# Mutating a nanobody against an anti-sigma factor antagonist

The target is an anti-sigma factor antagonist from Streptosporangiales.

Target sequence: MQHEHGLTVTLRPHSAHLHTVLVAGDLDHHTAFRLRAALDEIALAPGAGVVIDLSAMTFCDSTGISILVAAHQRAHEAGAALALAGMERDIVYVFQIMGLDRLLALYDTPEEAIAALRRPREG

Starting nanobody, numbered sequentially rather than by an antibody scheme: QLQLVESGGGLVQAGGSLRLSCTASGSNNDMGWFRQGPGKEREFVAYIYGEYIFKYYADSVKGRFTISRDNAKNTLYLQMNSLKSEDTAVYYCAAIIDGPRITFVWGKGTRVTVSS

Here is the predicted structure of the unmutated complex.
């Protein structure tokens, strides 16, 4: 089903503690509320994981980056893990310049991110 | 076009403090500090997201540096305390510019030299 509003967010549980969030379209100041709302539905706790699949994201502005960083902060505060996957190279470069690749777990594909978050995280 | 002008760099002894300023020619809420040491690549120092005032720091400066912003003056600050020789670098202010693609605007930099 096509959306006429520029962003589609699909939330899917993978297991009791792992969710994926598929973002398709433009993530900007007009649409970011949809991603925020979807993320708010995920119960975050120690051992929980979220993969945000950005492979179908076609555009991202500074509001979009802010929402992704806020999602990381919320997960970190709850003791949960968050990963971003599939971003276009140009956007990855922006994150690298900002040092966000050191803050955020970035993966080339959602499959790699899912595999990483399924591993035991015990120290 | 957004222009960024850094100031406040200089020579300071180890253990000392210095405050950097970056004045923007227009409003921008997403600004940060970067640095490039001798023979090194440019690296992230600190960033602030103005809308939610979310601050993020590189591990090497956490607890010693404080980023802040005066929105009325369009000015970003970096308070640097307990300076070490490894903090010697040219410090750059940067801001995100939205458009068809996200890009950065960079200042020309201000030099900080930490002597022993």
């Amino acid at each position: 089903m096509q959306h006429e509003h520029g962003l589609t967010v699909t939330l899917r549980p993978h297991s009791a503690h792992l969710h994926t969030v598929l973002v398709a379209g433009d993530l900007d100041h007009h649409t970011a509320f949809r991603l925020r709302a979807a993320l708010d539905e995920i119960a975050l706790a120690p051992g929980a994981g979220v993969v945000i699949d950005l492979s179908a994201m076609t555009f991202c502005d500074s509001t979009g980056i802010s929402i992704l960083v806020a999602a990381h902060q919320r997960a970190h505060e709850a003791g949960a893990a968050l990963a971003l996957a599939g971003m276009e190279r140009d956007i990855v470069y922006v994150f690298q310049i900002m040092g966000l690749d050191r803050l955020l777990a970035l993966y080339d594909t959602p499959e790699e991110a899912i595999a990483a978050l399924r591993r035991p995280r015990e120290g | 076009q957004l222009q960024l002008v850094e100031s406040g760099g200089g020579l300071v002894q180890a253990g000392g403090s210095l405050r950097l300023s970056c004045t923007a020619s227009g409003s921008n809420n997403d600004m940060g500090w970067f640095r490039q040491g001798p023979g090194k690549e440019r690296e992230f120092v600190a960033y602030i997201y103005g809308e939610y005032i979310f601050k993020y720091y590189a591990d090497s400066v956490k607890g010693r540096f404080t980023i802040s912003r005066d929105n009325a003056k369009n000015t970003l600050y970096l308070q640097m305390n307990s300076l070490k020789s490894e903090d010697t670098a040219v410090y750059y202010c940067a801001a995100i510019i939205d458009g068809p693609r996200i890009t950065f605007v960079w200042g020309k930099g201000t030099r900080v030299t930490v002597s022993s």

Every structure and every effect on binding described here is a computed prediction, not a measurement.

## 1. I102L and F104Y

The binder's I102 packs against target C60, D61, I65 and V94, and its F104 against V94, I97 and M98. Would you expect I102L with F104Y to loosen the binder's hold?

Prediction: Yes, it loosens. The mutant cannot be placed reliably on the target. Altered branching or an added hydroxyl may fit this largely nonpolar surface poorly.

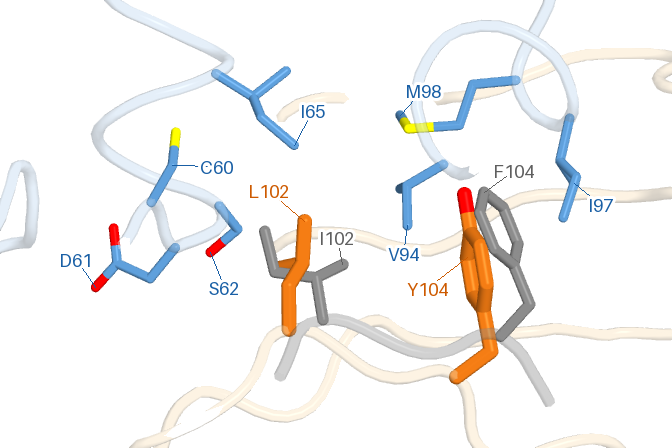
I102L and F104Y, with old side chains in gray, new ones in orange, and target residues including I65, V94 and M98 in blue. Here and below, any dashes link polar atoms that lie close in one sampled model; the description keeps to bonds found in a majority of the models.

## 2. Y52H, G99L and R101S

In the starting binder, Y52 hydrogen-bonds to target R36, G99 grazes target F59, and R101 forms a salt bridge with target D90. Could Y52H, G99L and R101S cost the binder some grip?

Prediction: Yes, the grip loosens. No dependable pose emerges. Serine cannot keep the salt bridge, which may matter, but any of the three mutations could be responsible.

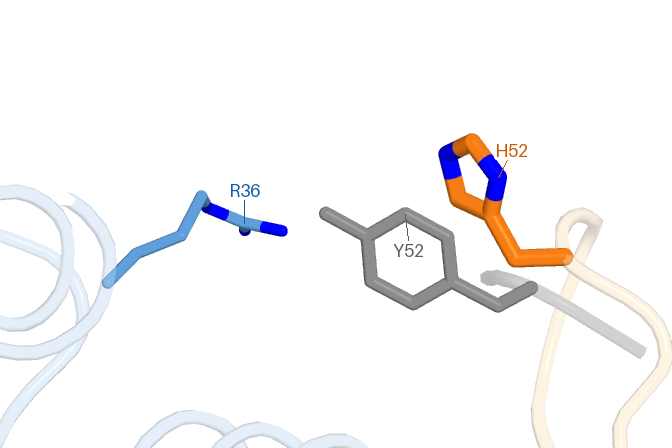
Y52H near target R36, with the mutant laid onto the earlier pose.

## 3. F54R and Y56D

Binder F54 rests on target V69 and Q73, and binder Y56 on target L103. What's the likely effect of F54R with Y56D?

Prediction: Likely a loss in binding. The binder's position becomes uncertain, plausibly because charged groups are costly to bury against valine and leucine.

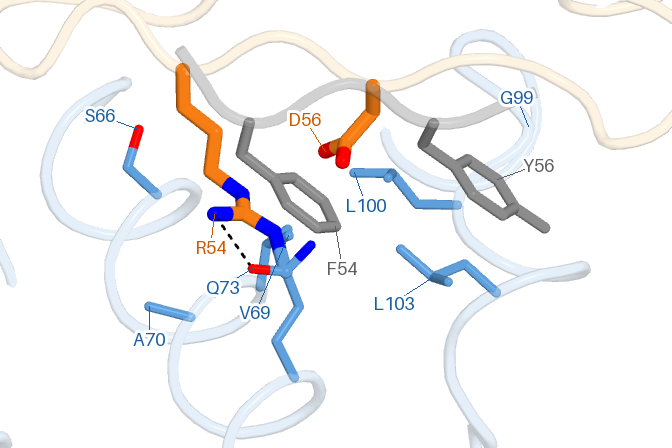
F54R and Y56D beside target V69, Q73 and L103.

## 4. I96Y and P100I

Binder I96 sits against target M98, while binder P100 only brushes target F59. Is it true that I96Y with P100I would leave binding unaffected?

Prediction: No, binding would drop. There is no trustworthy complex to inspect. Tyrosine may crowd the interface, or losing proline may change the loop's shape.

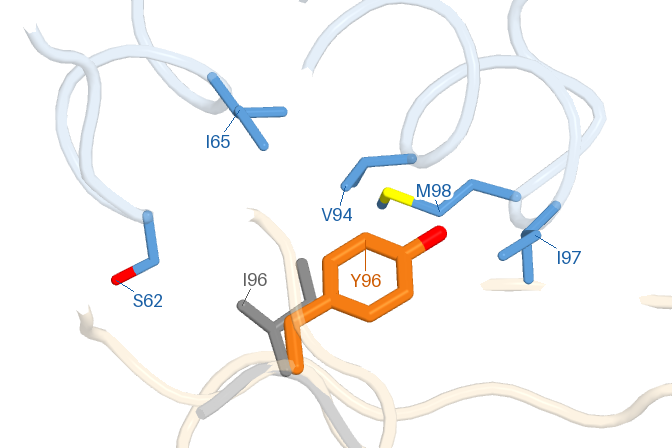
I96Y near target I65 and M98, with the mutant overlaid on the earlier pose.

## 5. D98R

Binder D98 hydrogen-bonds to the side chain and backbone of target S62, but also lies against the like-charged target D61. Would D98R strengthen the grip?

Prediction: No, it weakens the grip. Although arginine offers D61 an opposite charge, the mutant finds no convincing pose. This lone mutation suggests that aspartate's compact fit and hydrogen bonds outweigh the repulsion.

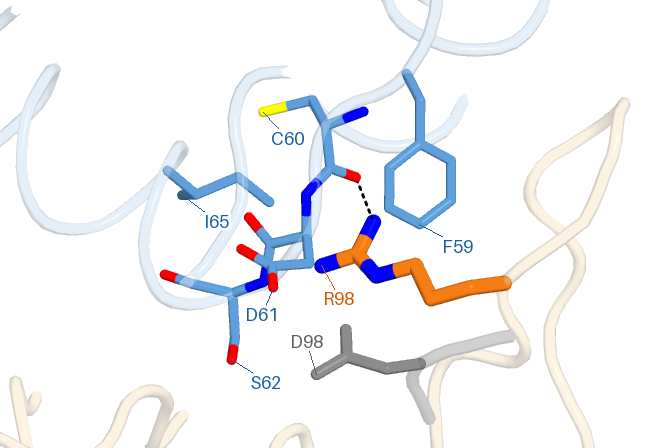
D98R beside target D61 and S62.

## 6. Y49K, F54Q and D98L

Binder Y49 touches target S66, F54 covers target V69 and Q73, and D98 bonds to target S62. Would you expect Y49K, F54Q and D98L to loosen the hold?

Prediction: Yes, it loosens, and the starting sequence remains the best design so far. The binding mode is unresolved. Two rings give way to polar chains, and leucine's side chain cannot hydrogen-bond, so both packing and polar contacts probably suffer.

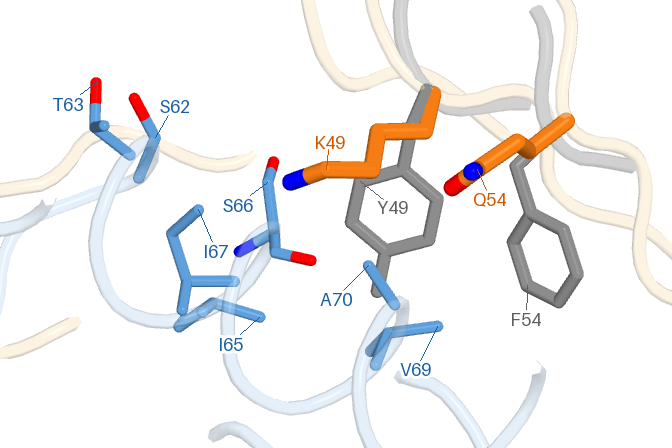
Y49K and F54Q near target S66 and V69, with the mutant laid onto the earlier pose.

## 7. I96L and F104L

Binder I96 and F104 both meet target M98, and F104 also reaches target V94 and I97. Could I96L with F104L cost the binder some grip?

Prediction: No, the grip tightens, and both mutations are carried forward. L96 now reaches target S62 and I65 as well as M98, while L104 keeps only I97. Binder Y52 also gains packing on target R36, and I102 on target S62. Leucine's shape may suit position 96, or a smaller residue at 104 may let the loop settle closer.

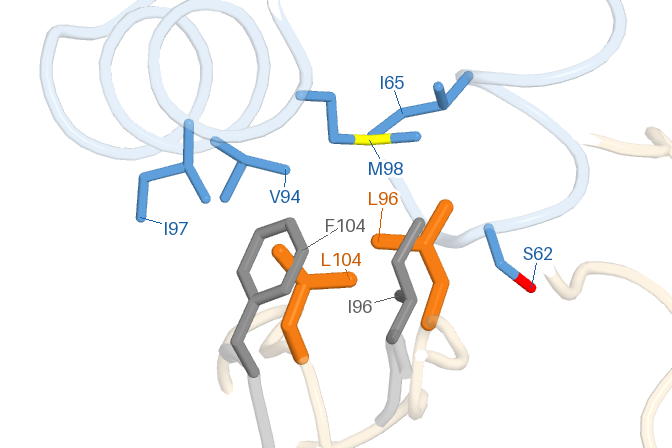
I96L and F104L against target S62, I65, I97 and M98.

## 8. E51R and F54Y

Binder E51 skims target T63, and F54 now lies on target V69, A70 and Q73. What's the likely effect of E51R with F54Y?

Prediction: Likely no real change, so neither is kept. R51 only grazes target H29 and T63, and Y54 retains A70 and Q73 but leaves V69. At target S62, binder D30 gains a hydrogen bond while D98 loses its packing. These small exchanges may cancel.

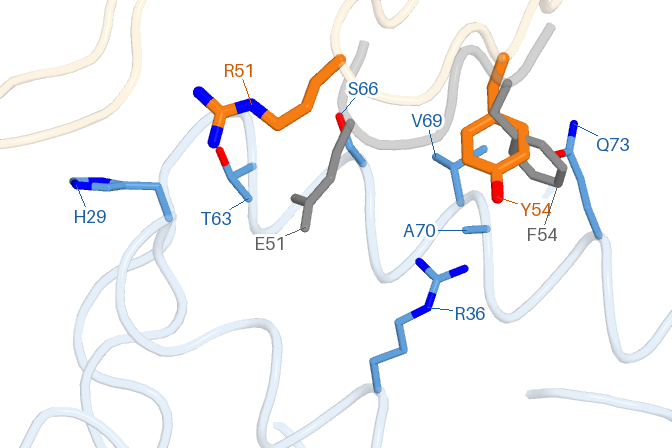
E51R and F54Y with target H29, T63, V69, A70 and Q73.

## 9. Y52L, F54M and R101L

Binder Y52 hydrogen-bonds to target R36 and packs there and on I67 and A70. Binder F54 covers target V69, A70 and Q73, and R101 pairs with target D90. Is it true that Y52L, F54M and R101L would leave binding unaffected?

Prediction: No, binding would drop. The mutant has no well-defined placement. Giving up two rings, a hydrogen bond and a salt bridge together may be more than the new nonpolar chains can repay.

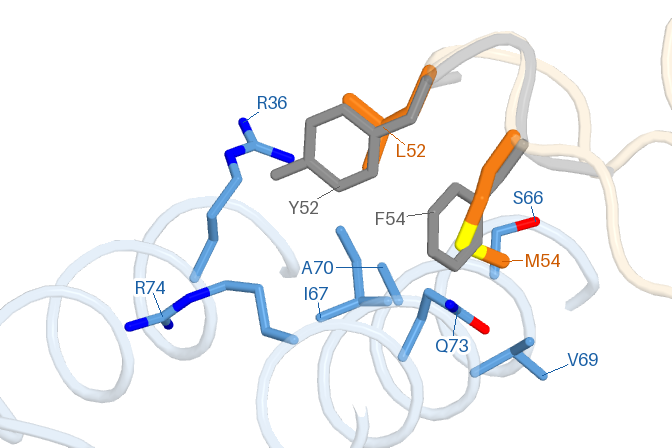
Y52L and F54M near target R36, I67, V69 and A70.

## 10. Y49F

In the best design so far, Y49 lies against target S66, V69 and M98. Would Y49F strengthen the grip?

Prediction: Yes, it strengthens binding, and the mutation is kept. F49 contacts target I65, S66 and V69. Only a hydroxyl has been removed, so the likely explanation is that a plain ring sits more comfortably against this mostly nonpolar helix face.

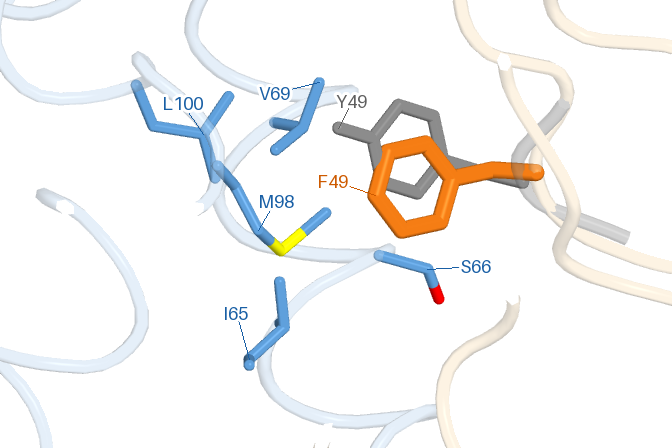
Y49F among target I65, S66, V69 and M98.

## 11. Y52I and L104H

With F49 in place, binder Y52 has no consistent target contact, while L104 touches target I97. Would you expect Y52I with L104H to loosen the hold?

Prediction: No, it tightens it greatly, making this the best design so far. I52 packs against target V69 and A70, and H104 against target M98. Binder F44, F49 and F54 gain target G99, L100 and L103 respectively, although F49 leaves target S66 and Y56 leaves L103. Broader nonpolar packing probably helps, but the credit cannot be divided between the mutations.

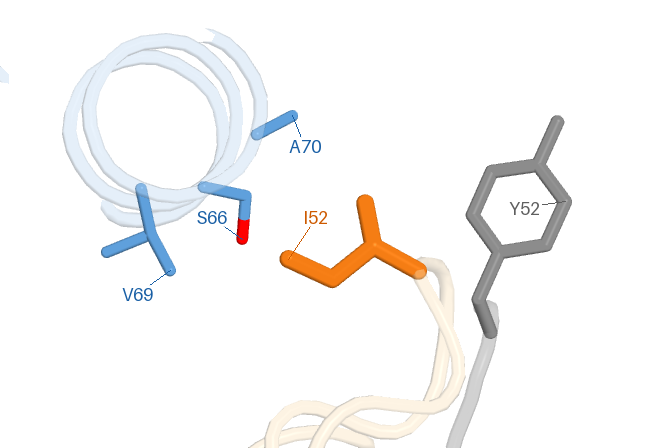
Y52I beside target S66, V69 and A70, with the old binder laid onto the new pose.

## 12. I52H and D98K

Binder I52 rests on target V69 and A70, and D98 still hydrogen-bonds to target S62 near D61. Could I52H with D98K cost the binder some grip?

Prediction: Yes, the grip loosens sharply. No reliable arrangement is found. Lysine may fail for the same reason as arginine in mutant 5, and histidine may be too polar for the patch that isoleucine covers.

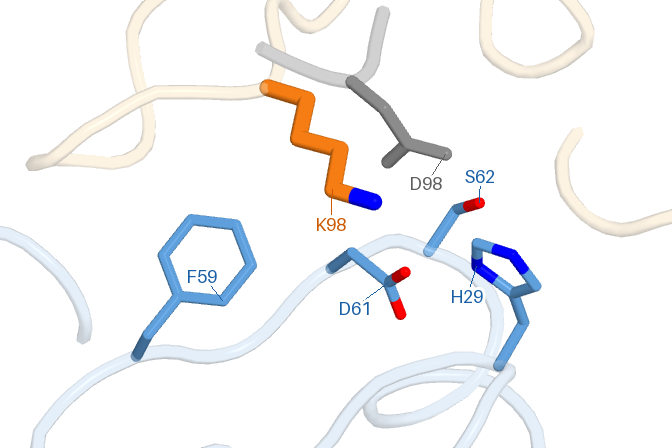
D98K near target D61 and S62.

## 13. D30I and I102W

Binder D30 lightly brushes target S62 and S66, while I102 contacts target D61, S62, I65 and V94. What's the likely effect of D30I with I102W?

Prediction: Likely no real change, and neither is retained. The pose shifts, with I30 against target S62 and I65 and W102 keeping isoleucine's partners. Binder N29 gains hydrogen bonds to target S62 and S66, but F34 loses target I97, and F44 trades target M98 and G99 for L100. The gains seem to offset the losses.

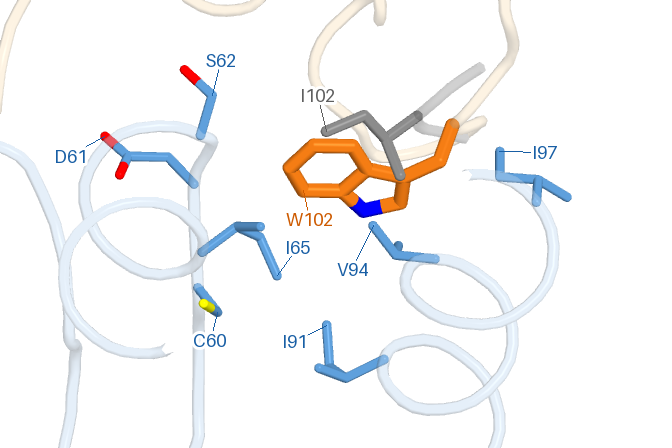
I102W with target D61, S62, I65 and V94, the old binder overlaid on the new pose.

## 14. D30Q, E51D and K55T

Binder D30 scarcely reaches target S62 and S66, and neither E51 nor K55 keeps a steady contact. Is it true that D30Q, E51D and K55T would leave binding unaffected?

Prediction: No, binding would rise, and all three are carried forward. Q30 and D51 both hydrogen-bond to target S66, while T55 has no lasting partner. Binder F49 regains S66, and binder D59 forms a salt bridge with target R102. A longer chain at 30 and a shorter one at 51 may each place a polar group at a suitable distance from the serine.

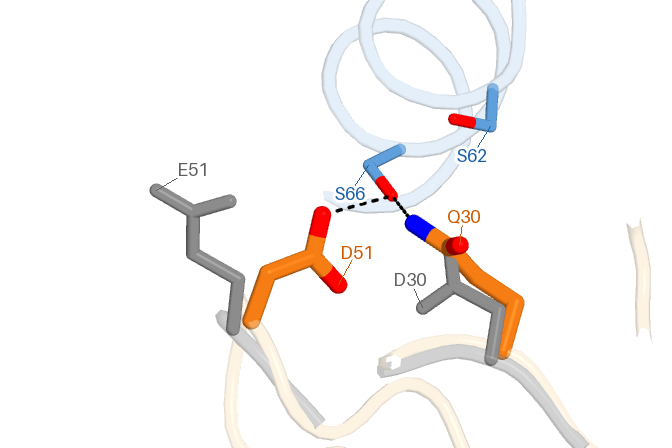
D30Q and E51D beside target S62 and S66.

## 15. Y47W, F49M and D51E

Binder Y47 touches target M98, F49 spans target I65, S66, V69, M98 and L100, and D51 bonds to S66. Would Y47W, F49M and D51E strengthen the grip?

Prediction: No, they weaken it greatly. W47 adds target I97, M49 loses L100, and E51 bonds to target T63 instead of S66. Binder Q30 and H104 gain some packing, but D59 loses its salt bridge, and L96 and I102 come away from target S62. The new contacts apparently cannot replace those lost.

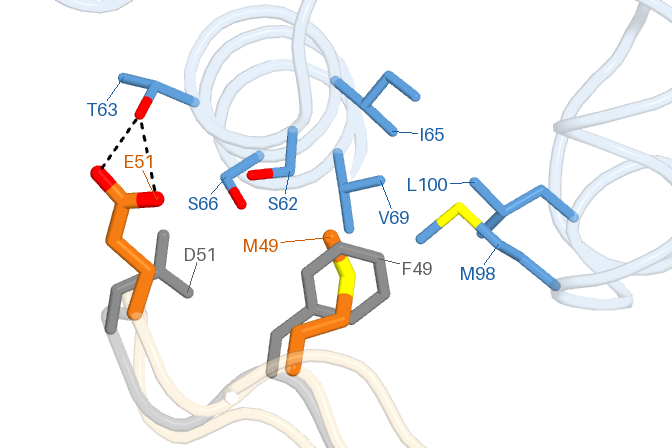
F49M and D51E with target T63, S66, V69 and L100.

## 16. Q30F and G50S

Binder Q30 hydrogen-bonds to target S66, and G50 has no regular partner on the target. Would you expect Q30F with G50S to loosen the hold?

Prediction: Yes, it loosens. F30 gives up the hydrogen bond and lies on target M98, while S50 still lacks a steady contact. Binder F34 also gains M98, but F44, Y47 and F49 all lose it. Disturbed packing around this methionine may outweigh the new contacts of Y47 and Y56 with target L100 and L103.

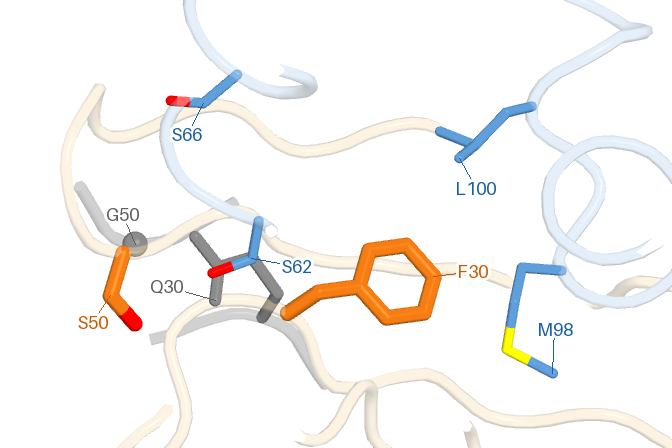
Q30F and G50S near target S66, M98 and L100.

## What the predictions favor

The best design overall is mutant 14, predicted to bind far better than the start. It carries D30Q, Y49F, E51D, Y52I, K55T, I96L and F104H.

Final sequence: QLQLVESGGGLVQAGGSLRLSCTASGSNNQMGWFRQGPGKEREFVAYIFGDIIFTYYADSVKGRFTISRDNAKNTLYLQMNSLKSEDTAVYYCAALIDGPRITHVWGKGTRVTVSS

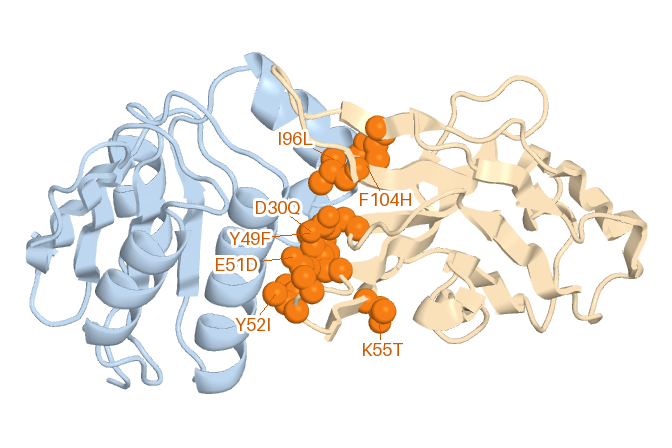
The final complex, with the target in pale blue, the binder in pale orange and side chains that differ from the start as orange spheres.

The predictions favor a broad aromatic and aliphatic face. Binder F34, F44, Y47, L96, H104 and W106 gather around target I97 and M98, while Y56 bonds to the backbone of M98. Binder F49, I52, F54 and I102 cover target I65, V69, A70, V94, L100 and L103. Phenylalanine is preferred to tyrosine at 49. Leucine at 96, isoleucine at 52 and histidine at 104 are supported only in combinations, as is the tolerance for tyrosine at 54 and tryptophan at 102.

They also favor polar side chains of suitable length: binder D98 at target S62, Q30 and D51 at target S66, and D59 opposite target R102. The clearest thing to avoid is arginine at 98, despite the nearby negative charge. On the weaker evidence of combined mutations, the predictions also disfavor lysine or leucine at 98, charged residues at 49, 54 or 56, histidine at 52, and changes that give up the hydrogen bonds to target S66.